Biochemist: The target is a rhodanese domain protein from Lachnoclostridium phytofermentans: MYFEGVRLDEISRYIDRKDAIIVDLRKKEDYDKGHIPNAVSVPYTSSEELAEKVRYFKVIILYCYRGNLSMLAARDLSGIQGKVYHICGGIHAYPYRLER

The starting nanobody, numbered sequentially along the chain, is: QVQLQESGGGLVEAGGSLRLSCLGSGLTSSLFMMGWFRQAPGKEREFVASIYWRGDFTNYADSVKGRFTISRDNAKNTVYLQMSSLKPEDTAVYYCAGMDRSGDYVWGQGTQVTVSS

The two are predicted to dock like this:
């Protein structure tokens, strides 16, 4: 299992992929105020709960506010075969239009 | 609230074709992605195909590319899986599934597909 950081200018390659899931680990309230396009809201509780939601995807992209939680969540994610990425700098560093 | 109902499974000879249907009811507009998964006895459930609710993007497991086609009819709230060139290793229970914006899955009950040699 791999994980690595995704650069901000590379994220557009993943937004529309059907075999990729983008996961917003922030609180639901913050997701509702604006999120990366096509992201699902999965406020982080445990690696086990996260794994159940993402296990069928070939590419998994995690993000949080500034990247620390999503990096740790990516590292701790187990029991899945997909490639796991996190967004360096979190949504704070995302320079494009957010979806609501 | 959202319910998915599969149909079209059955017994077919190798090389044959089947078309599976997945009828959605309830608040199906809450699903951003629909797909087909399958589970053979003693194996983990595996991805087969998906279709994005808002667009024409589709994806397939490598094992079915070129043989299976996923499609949808939004007017009928139905997603289809056209299966061709069936092989004994395609034998499984096939599940329709959808995912909402909270990452939660809605699953159908499954339909058995058996491919005899």
């Amino acid at each position: 299992m791999y994980f690595e950081g995704v650069r901000l200018d590379e994220i557009s390659r993943y937004i529309d992929r059907k075999d990729a899931i983008i996961v917003d680990l922030r609180k639901k309230e913050d997701y509702d105020k604006g999120h990366i396009p096509n992201a699902v809201s999965v406020p982080y509780t445990s690696s086990e709960e996260l794994a159940e939601k993402v296990r069928y995807f070939k590419v998994i992209i995690l993000y949080c506010y500034r990247g620390n939680l999503s990096m740790l969540a990516a590292r701790d994610l187990s029991g899945i075969q997909g490639k796991v990425y996190h967004i360096c700098g979190g949504i704070h560093a995302y320079p494009y239009r957010l979806e609501r | 609230q959202v319910q998915l109902q599969e149909s079209g499974g059955g017994l077919v000879e190798a090389g044959g074709s089947l078309r599976l249907s997945c009828l959605g009811s309830g608040l199906t507009s809450s699903l951003f992605m629909m797909g087909w998964f399958r589970q053979a006895p003693g194996k983990e459930r595996e991805f087969v195909a998906s279709i994005y609710w808002r667009g024409d993007f589709t994806n397939y497991a490598d094992s079915v590319k070129g043989r299976f086609t996923i499609s949808r009819d939004n007017a009928k709230n139905t997603v289809y899986l056209q299966m061709s060139s069936l092989k004994p290793e395609d034998t499984a229970v096939y599940y329709c599934a959808g995912m909402d914006r909270s990452g939660d899955y809605v699953w159908g009950q499954g339909t058995q597909v058996t491919v005899s040699s």

Structural biologist: However plausible they look, all the structures and binding effects here are computed, not measured.

Biochemist: Does Asp100Thr, in the binder's CDR3, help or hurt?

Structural biologist: Neither, by prediction, so the parent sequence stays. Aspartate and threonine both only graze target Val40. Elsewhere, binder Asn59 settles against target Lys18, to no evident benefit.

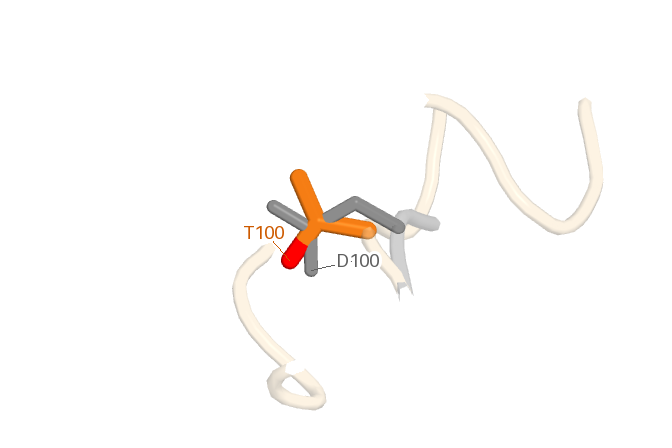
Asp100Thr, with no target residue near enough to draw; close-ups show old side chains in gray, new ones in orange and target residues in blue. Here and below, any dashes link polar atoms that lie close in one sampled model; a bond that most other predictions lack is treated as absent in the text.

Biochemist: Is Phe57Leu + Ser102Thr an improvement over the parent sequence?

Structural biologist: No, it's predicted to be on par, and isn't kept. In CDR2, the binder's Phe57 lies against target Asp16 and Lys18, while the smaller leucine reaches only Lys18. In CDR3, Ser102 loses its backbone hydrogen bond to target Lys53. Neither lost contact seems essential.

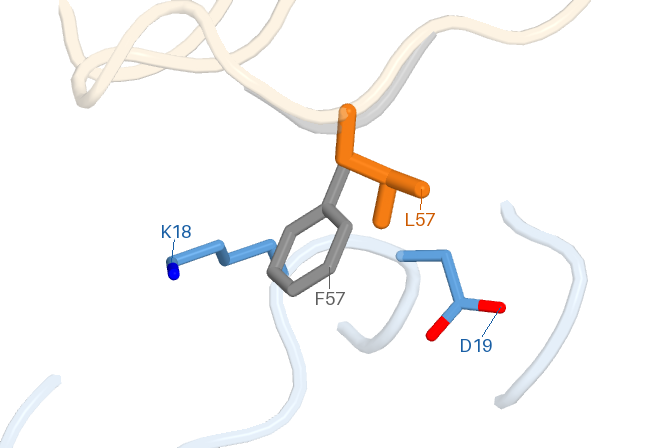
Binder Phe57Leu near target Lys18 and Asp19, with the old binder laid onto the new pose.

Biochemist: What would you expect from Gly103Lys in CDR3?

Structural biologist: Much weaker binding, probably, so it's discarded. Glycine sits close to target Val40, Val42 and Lys53, and the variant can't be placed reliably. A long, positive side chain may be crowded there and repelled by Lys53.

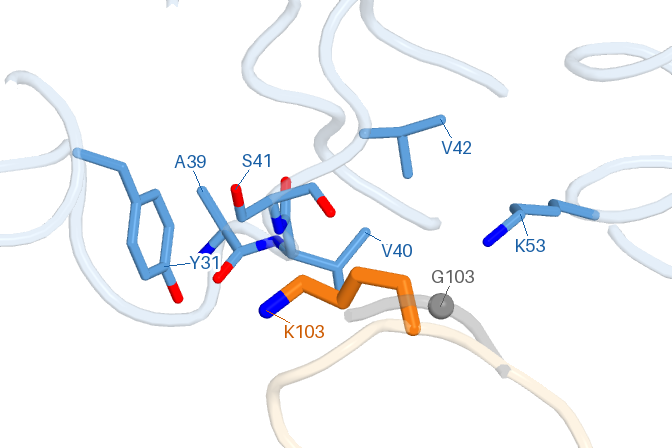
Gly103Lys laid onto the earlier pose, near target Val40, Ser41, Val42 and Lys53.

Biochemist: Does Tyr105Asn, also in CDR3, help or hurt?

Structural biologist: It hurts badly in the prediction and is dropped. Tyrosine hydrogen-bonds to the backbone of target Lys53 and rests against Lys53 and Tyr56. With asparagine the pose is uncertain, presumably because a short amide can't replace the ring's broad surface.

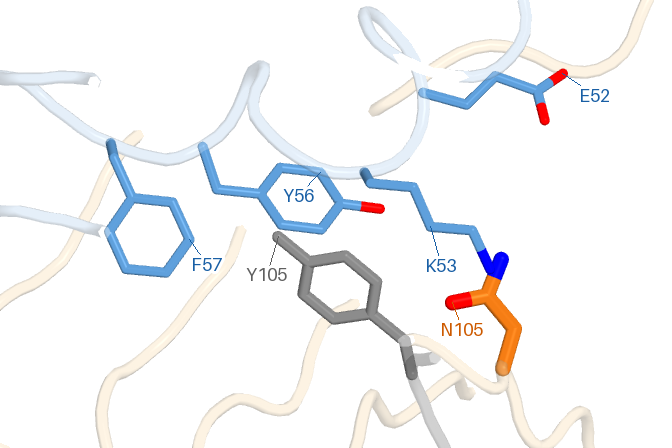
Tyr105Asn beside target Glu52, Lys53, Tyr56 and Phe57.

Biochemist: Does Trp53Arg + Asn59Ile, in CDR2, improve on the parent sequence?

Structural biologist: No, it's a predicted step backward, and we leave it. Both original residues brush target Lys18, and Asn59 also brushes Asp19. The variant has no dependable pose. Arginine near a lysine could be unfavorable, but such light contacts explain little, and neither edit can be singled out.

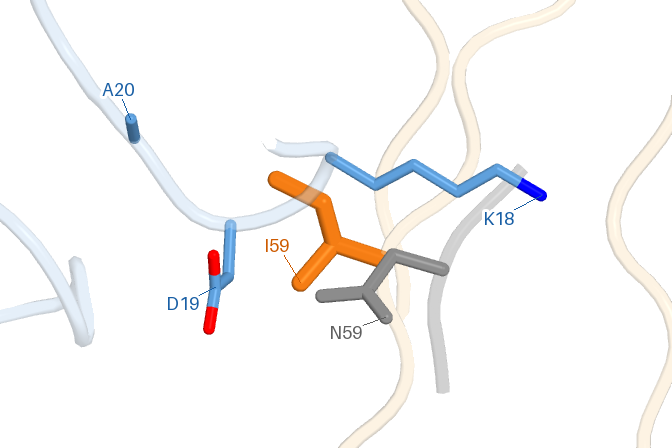
Asn59Ile near target Lys18, Asp19 and Ala20.

Biochemist: What would you expect if Asp100Ala were applied?

Structural biologist: Roughly unchanged binding, so the parent sequence stands. Alanine skims target Val40 just as aspartate does, while binder Tyr52 loses touch with target Lys18. The acid seems dispensable.

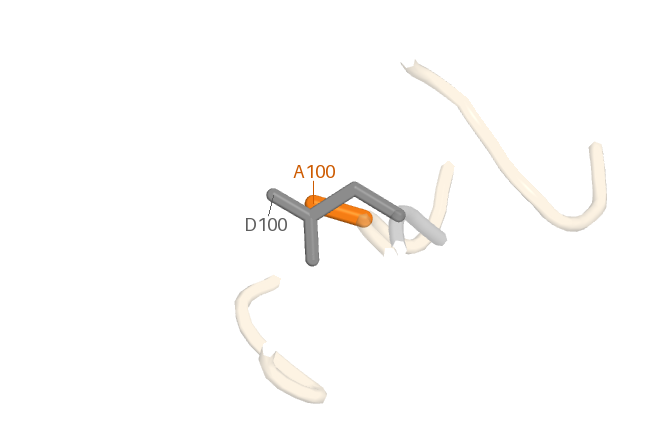
Asp100Ala, with no target residue close enough to show.

Biochemist: Does Arg101Leu, in CDR3, help or hurt?

Structural biologist: It's predicted to hurt and isn't kept. Arg101 forms a salt bridge with target Glu99 and pairs backbone to backbone with target Ser41. Leucine leaves the pose unresolved, perhaps because it gives up the polar tip and offers nothing suitable in return.

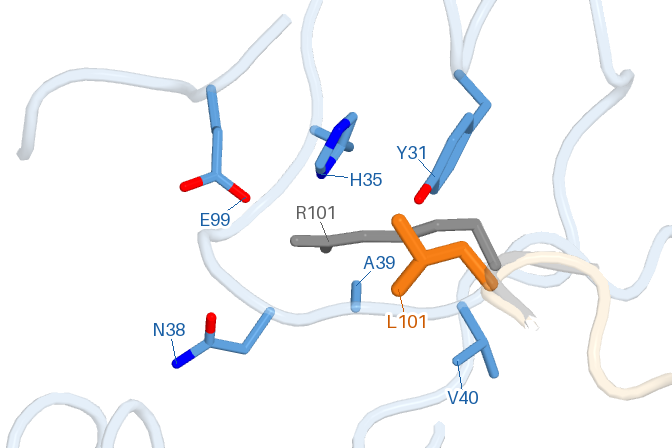
Arg101Leu near target Tyr31, Asn38, Val40 and Glu99.

Biochemist: Is Arg101Tyr an improvement over the parent sequence?

Structural biologist: Yes, a predicted improvement, and it becomes the parent sequence. The backbone bond to target Ser41 survives and the salt bridge with Glu99 goes, so positive charge isn't required. The contacts don't explain the gain, though a flat ring with a hydroxyl may suit this partly polar surface.

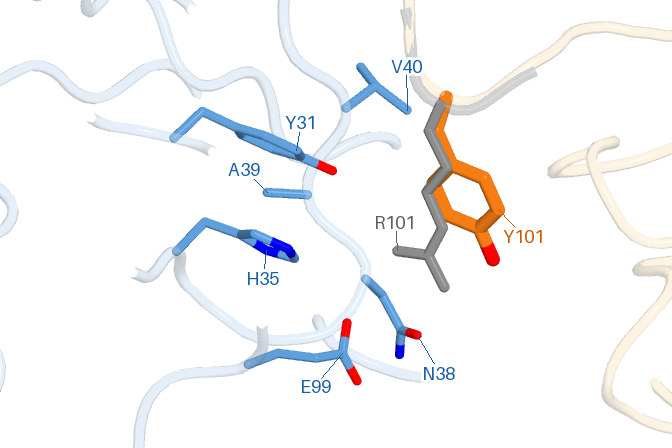
Arg101Tyr near target Tyr31, Asn38, Val40 and Glu99.

Biochemist: What would you expect from Met99Phe + Tyr105Trp in CDR3?

Structural biologist: Stronger binding, probably, and both edits carry forward. Met99 touches target Ile21 and Phe57; phenylalanine adds Val40 and Lys53, apparently filling this largely hydrophobic patch better. Trp105 keeps the bond to the target's Lys53 backbone and the contact with Tyr56, but no longer leans on Lys53.

Binder Phe32 in CDR1 now reaches target Ile21 and framework Phe47 meets target Tyr56, while binder Ser102 loses its bond to Lys53. The credit belongs to the pair.

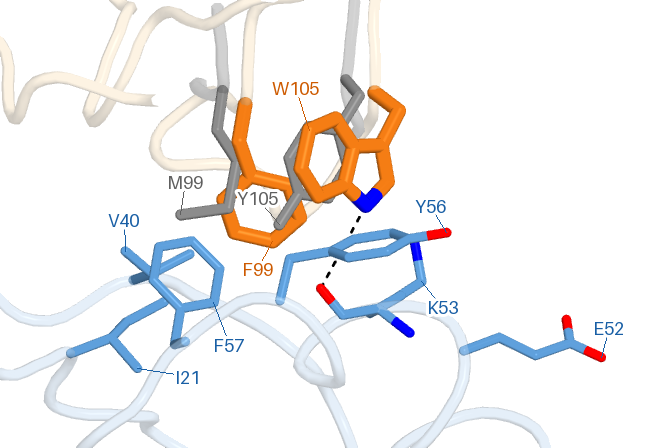
Met99Phe + Tyr105Trp among target Ile21, Val40, Lys53, Tyr56 and Phe57.

Biochemist: Does Arg54Ser + Tyr101Ala help or hurt?

Structural biologist: It hurts severely in the prediction and is rejected. In the current parent sequence, CDR2's Arg54 and CDR3's Tyr101 both hydrogen-bond to target Asn38 and lie against it, and the tyrosine also covers Val40. The variant has no trustworthy pose. Shortening both probably strips that patch of support, though their shares are unknown.

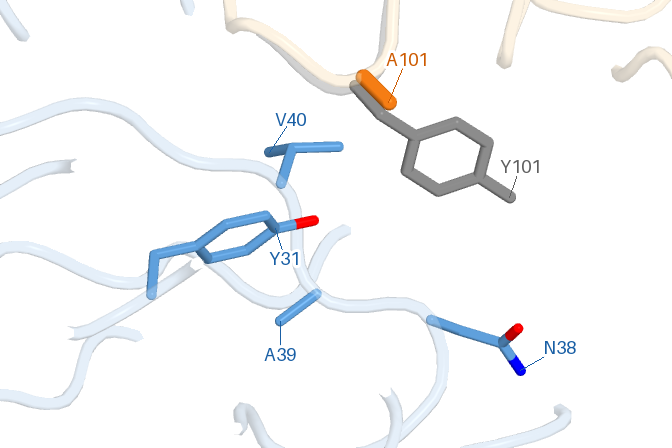
Tyr101Ala near target Tyr31, Asn38, Ala39 and Val40.

Biochemist: Is Phe57Ser + Asn59Ser, in CDR2, an improvement?

Structural biologist: No, it's modelled as on par, so nothing changes. The binder's Phe57 rests on target Lys18 and Asp19; serine keeps the Lys18 contact and hydrogen-bonds to its backbone. Ser59 mostly withdraws from target Lys58, but the backbone of binder Tyr60 bonds to that lysine. New polar contacts may offset the lost packing.

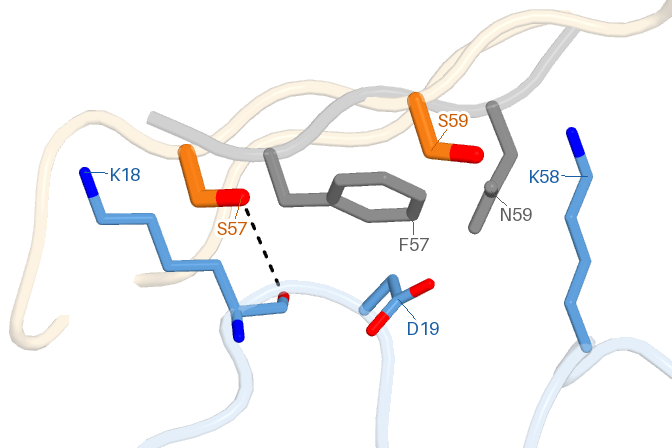
Binder Phe57Ser + Asn59Ser beside target Lys18, Asp19 and Lys58.

Biochemist: What would you expect from Phe99Leu?

Structural biologist: Much weaker binding, likely, so Phe99 stays. Its ring spans target Ile21, Val40, Lys53 and Phe57, whereas leucine yields no convincing pose. Hydrophobicity alone seems insufficient: branched leucine may lack the reach of phenylalanine or the earlier methionine.

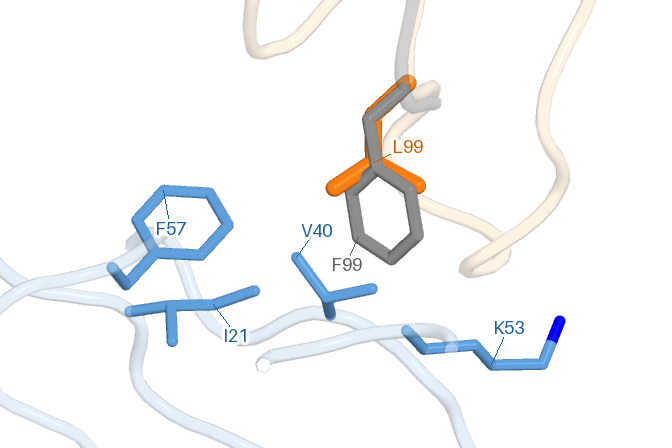
Phe99Leu among target Ile21, Val40, Lys53 and Phe57.

Biochemist: Does Asp100Thr help or hurt in the current parent sequence?

Structural biologist: It helps greatly, by prediction, and is carried forward. Threonine still only grazes target Val40, so its own contacts don't explain this. The gains are in CDR2, where binder Tyr52 hydrogen-bonds to the backbone of target Asp19, and binder Asn59 to target Lys58.

The same edit is neutral in the starting design. With aromatic residues now on either side, threonine may settle the loop and shift how the whole binder sits.

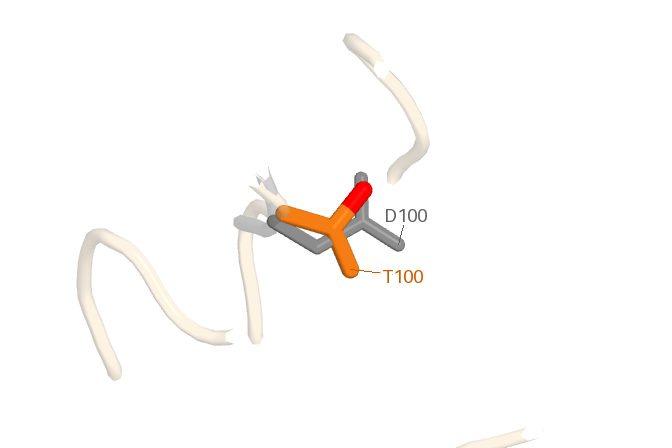
Asp100Thr, with no target residue within drawing distance.

Biochemist: Is Phe32Tyr + Tyr101Leu an improvement over the parent sequence?

Structural biologist: No, it's a large predicted step backward, and is dropped. In CDR1, Tyr32 keeps phenylalanine's contacts with target Ile21, Val40 and Phe57, adding a hydrogen bond to the Ala20 backbone. Leu101 retains the backbone link to target Ser41 but loses Asn38 and Val40, and binder Gly103 loses its own link to Ser41. That makes leucine the likelier culprit, though it isn't isolated here.

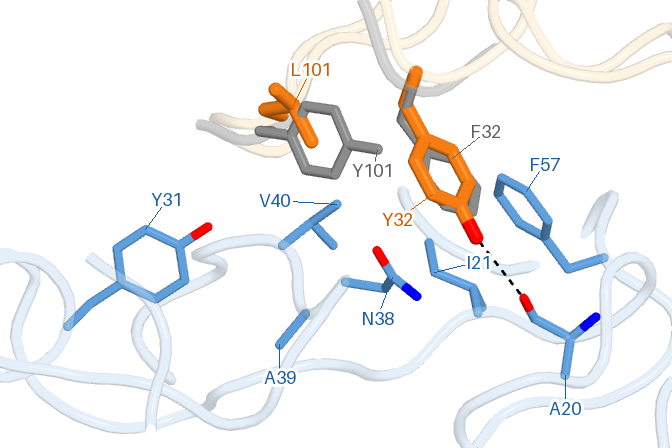
Phe32Tyr + Tyr101Leu near target Ala20, Ile21, Asn38, Val40 and Phe57.

Biochemist: What would you expect from Phe32Ile + Tyr101Leu?

Structural biologist: Far weaker binding, likely, and it's discarded too. Ile32 touches only target Phe57, giving up Ile21 and Val40. Leu101 meets Val40 but loses Asn38, and neither it nor binder Gly103 keeps its backbone bond to target Ser41. Binder Asn59 also loses its bond to target Lys58. Every variant with Leu101 fares worse, though the smaller residue at 32 may contribute.

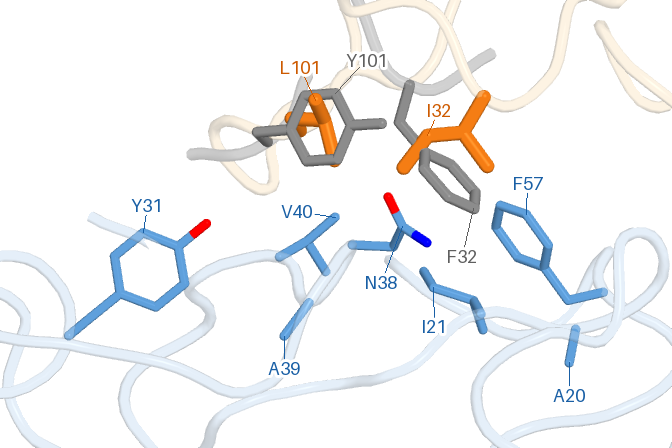
Phe32Ile + Tyr101Leu near target Ile21, Asn38, Val40 and Phe57.

Biochemist: Does Tyr52Lys + Trp105Asn help or hurt?

Structural biologist: It's predicted to hurt badly, so the parent sequence stays. In CDR2, Tyr52 bonds to the backbone of target Asp19 and lies against Asp19, Ala20 and Phe57. Trp105 holds the target's Lys53 backbone and Tyr56. With both rings gone, the pose is unreliable. Asn105 is already damaging alone in the starting design, so the lysine's share is unclear.

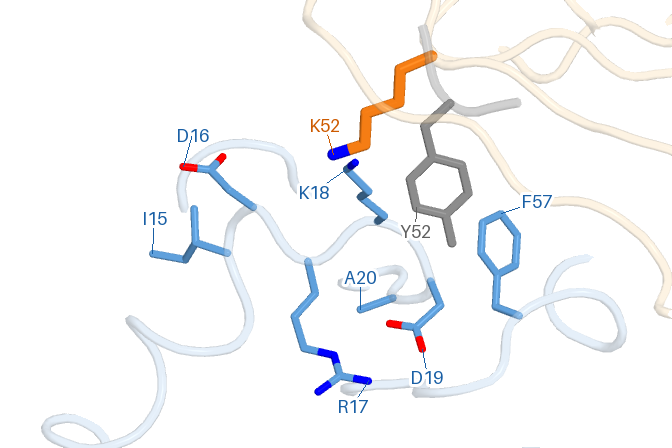
Tyr52Lys near target Lys18, Asp19, Ala20 and Phe57.

Biochemist: Is Gly103Ser an improvement?

Structural biologist: No, it's computed to be on par, and glycine stays. Glycine's backbone bonds to target Ser41 and Lys53. Serine also bonds to both and nestles against Val42 and Lys53, but binder Asp104 loses its salt bridge with Lys53. There seems to be room for a small side chain, though not for the earlier lysine.

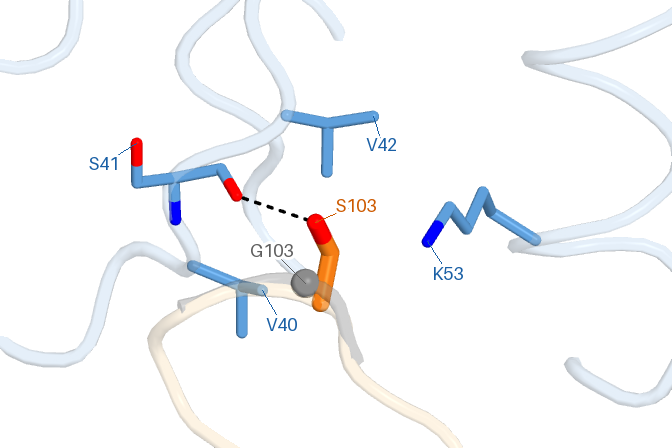
Gly103Ser beside target Val40, Ser41, Val42 and Lys53.

Biochemist: What would you expect from Asn59Asp?

Structural biologist: Roughly unchanged binding, so it isn't adopted. The hydrogen bond to target Lys58 becomes a salt bridge. Binder Trp105 gains contact with target Phe57, while binder Phe47 loses target Tyr56. If the charge pair is exposed to water, it may be worth little more than the neutral bond.

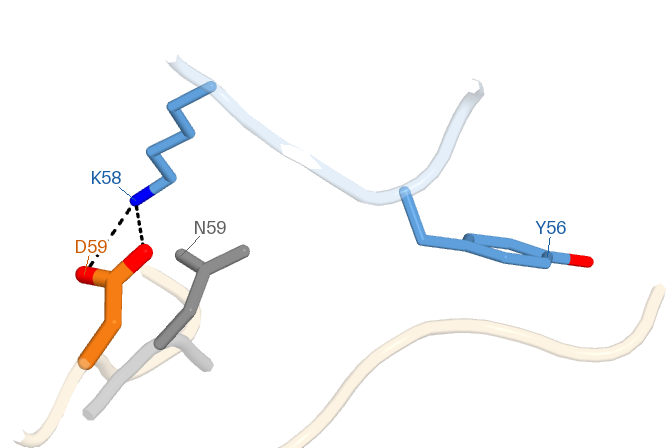
Asn59Asp near target Tyr56 and Lys58.

Biochemist: Does Arg54Leu + Asn59Tyr help or hurt?

Structural biologist: Neither, by prediction, and the parent sequence stands. Leu54 loses arginine's hydrogen bond to target Asn38 and makes no lasting contact. Tyr59 lies against target Lys58 without hydrogen-bonding to it, and binder Lys65 is no longer near that like charge. Both lost bonds look expendable, although relief of repulsion could mask a cost.

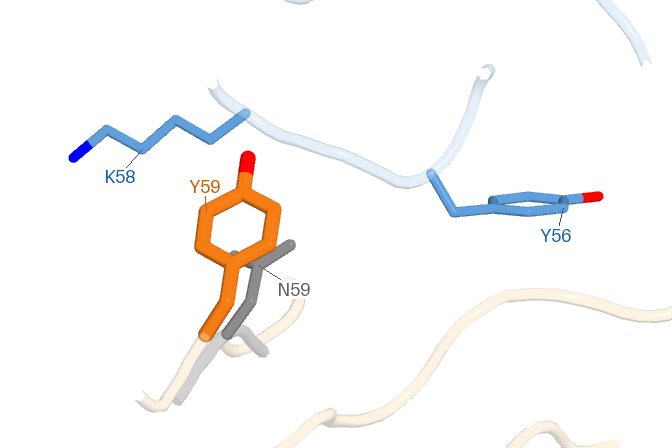
Asn59Tyr near target Tyr56 and Lys58.

Biochemist: Which design is best overall?

Structural biologist: The one carrying Met99Phe + Asp100Thr + Arg101Tyr + Tyr105Trp, all in CDR3. It has a confidently modelled interface and is predicted to bind far better than the start: QVQLQESGGGLVEAGGSLRLSCLGSGLTSSLFMMGWFRQAPGKEREFVASIYWRGDFTNYADSVKGRFTISRDNAKNTVYLQMSSLKPEDTAVYYCAGFTYSGDWVWGQGTQVTVSS

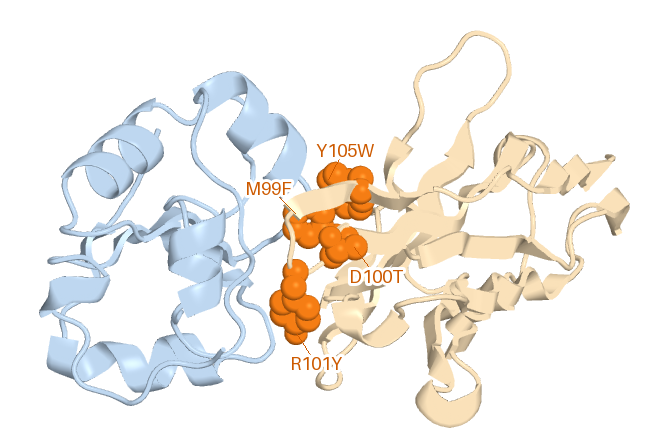
The final complex, with the target pale blue, the binder pale orange and side chains that differ from the start as orange spheres.

Biochemist: What does this target want from a binder?

Structural biologist: The predictions favor aromatic side chains over target Ile21, Val40, Tyr56 and Phe57. Binder Phe99 and Trp105 cover that surface, supported by Phe32, Met33, Tyr52 and the framework's Phe37 and Phe47, though those supporting residues are never varied alone.

They also favor Tyr101, which combines packing with a hydrogen bond to target Asn38, and a small residue at binder position 103, letting CDR3 pair with the backbone of target Ser41. Threonine is preferred to aspartate at 100 once the surrounding aromatics are present. Binder positions 54, 57 and 59 look tolerant, and a salt bridge to target Lys58 brings no predicted gain.

The things to avoid are leucine at binder positions 99 or 101, lysine at 103 and asparagine at 105.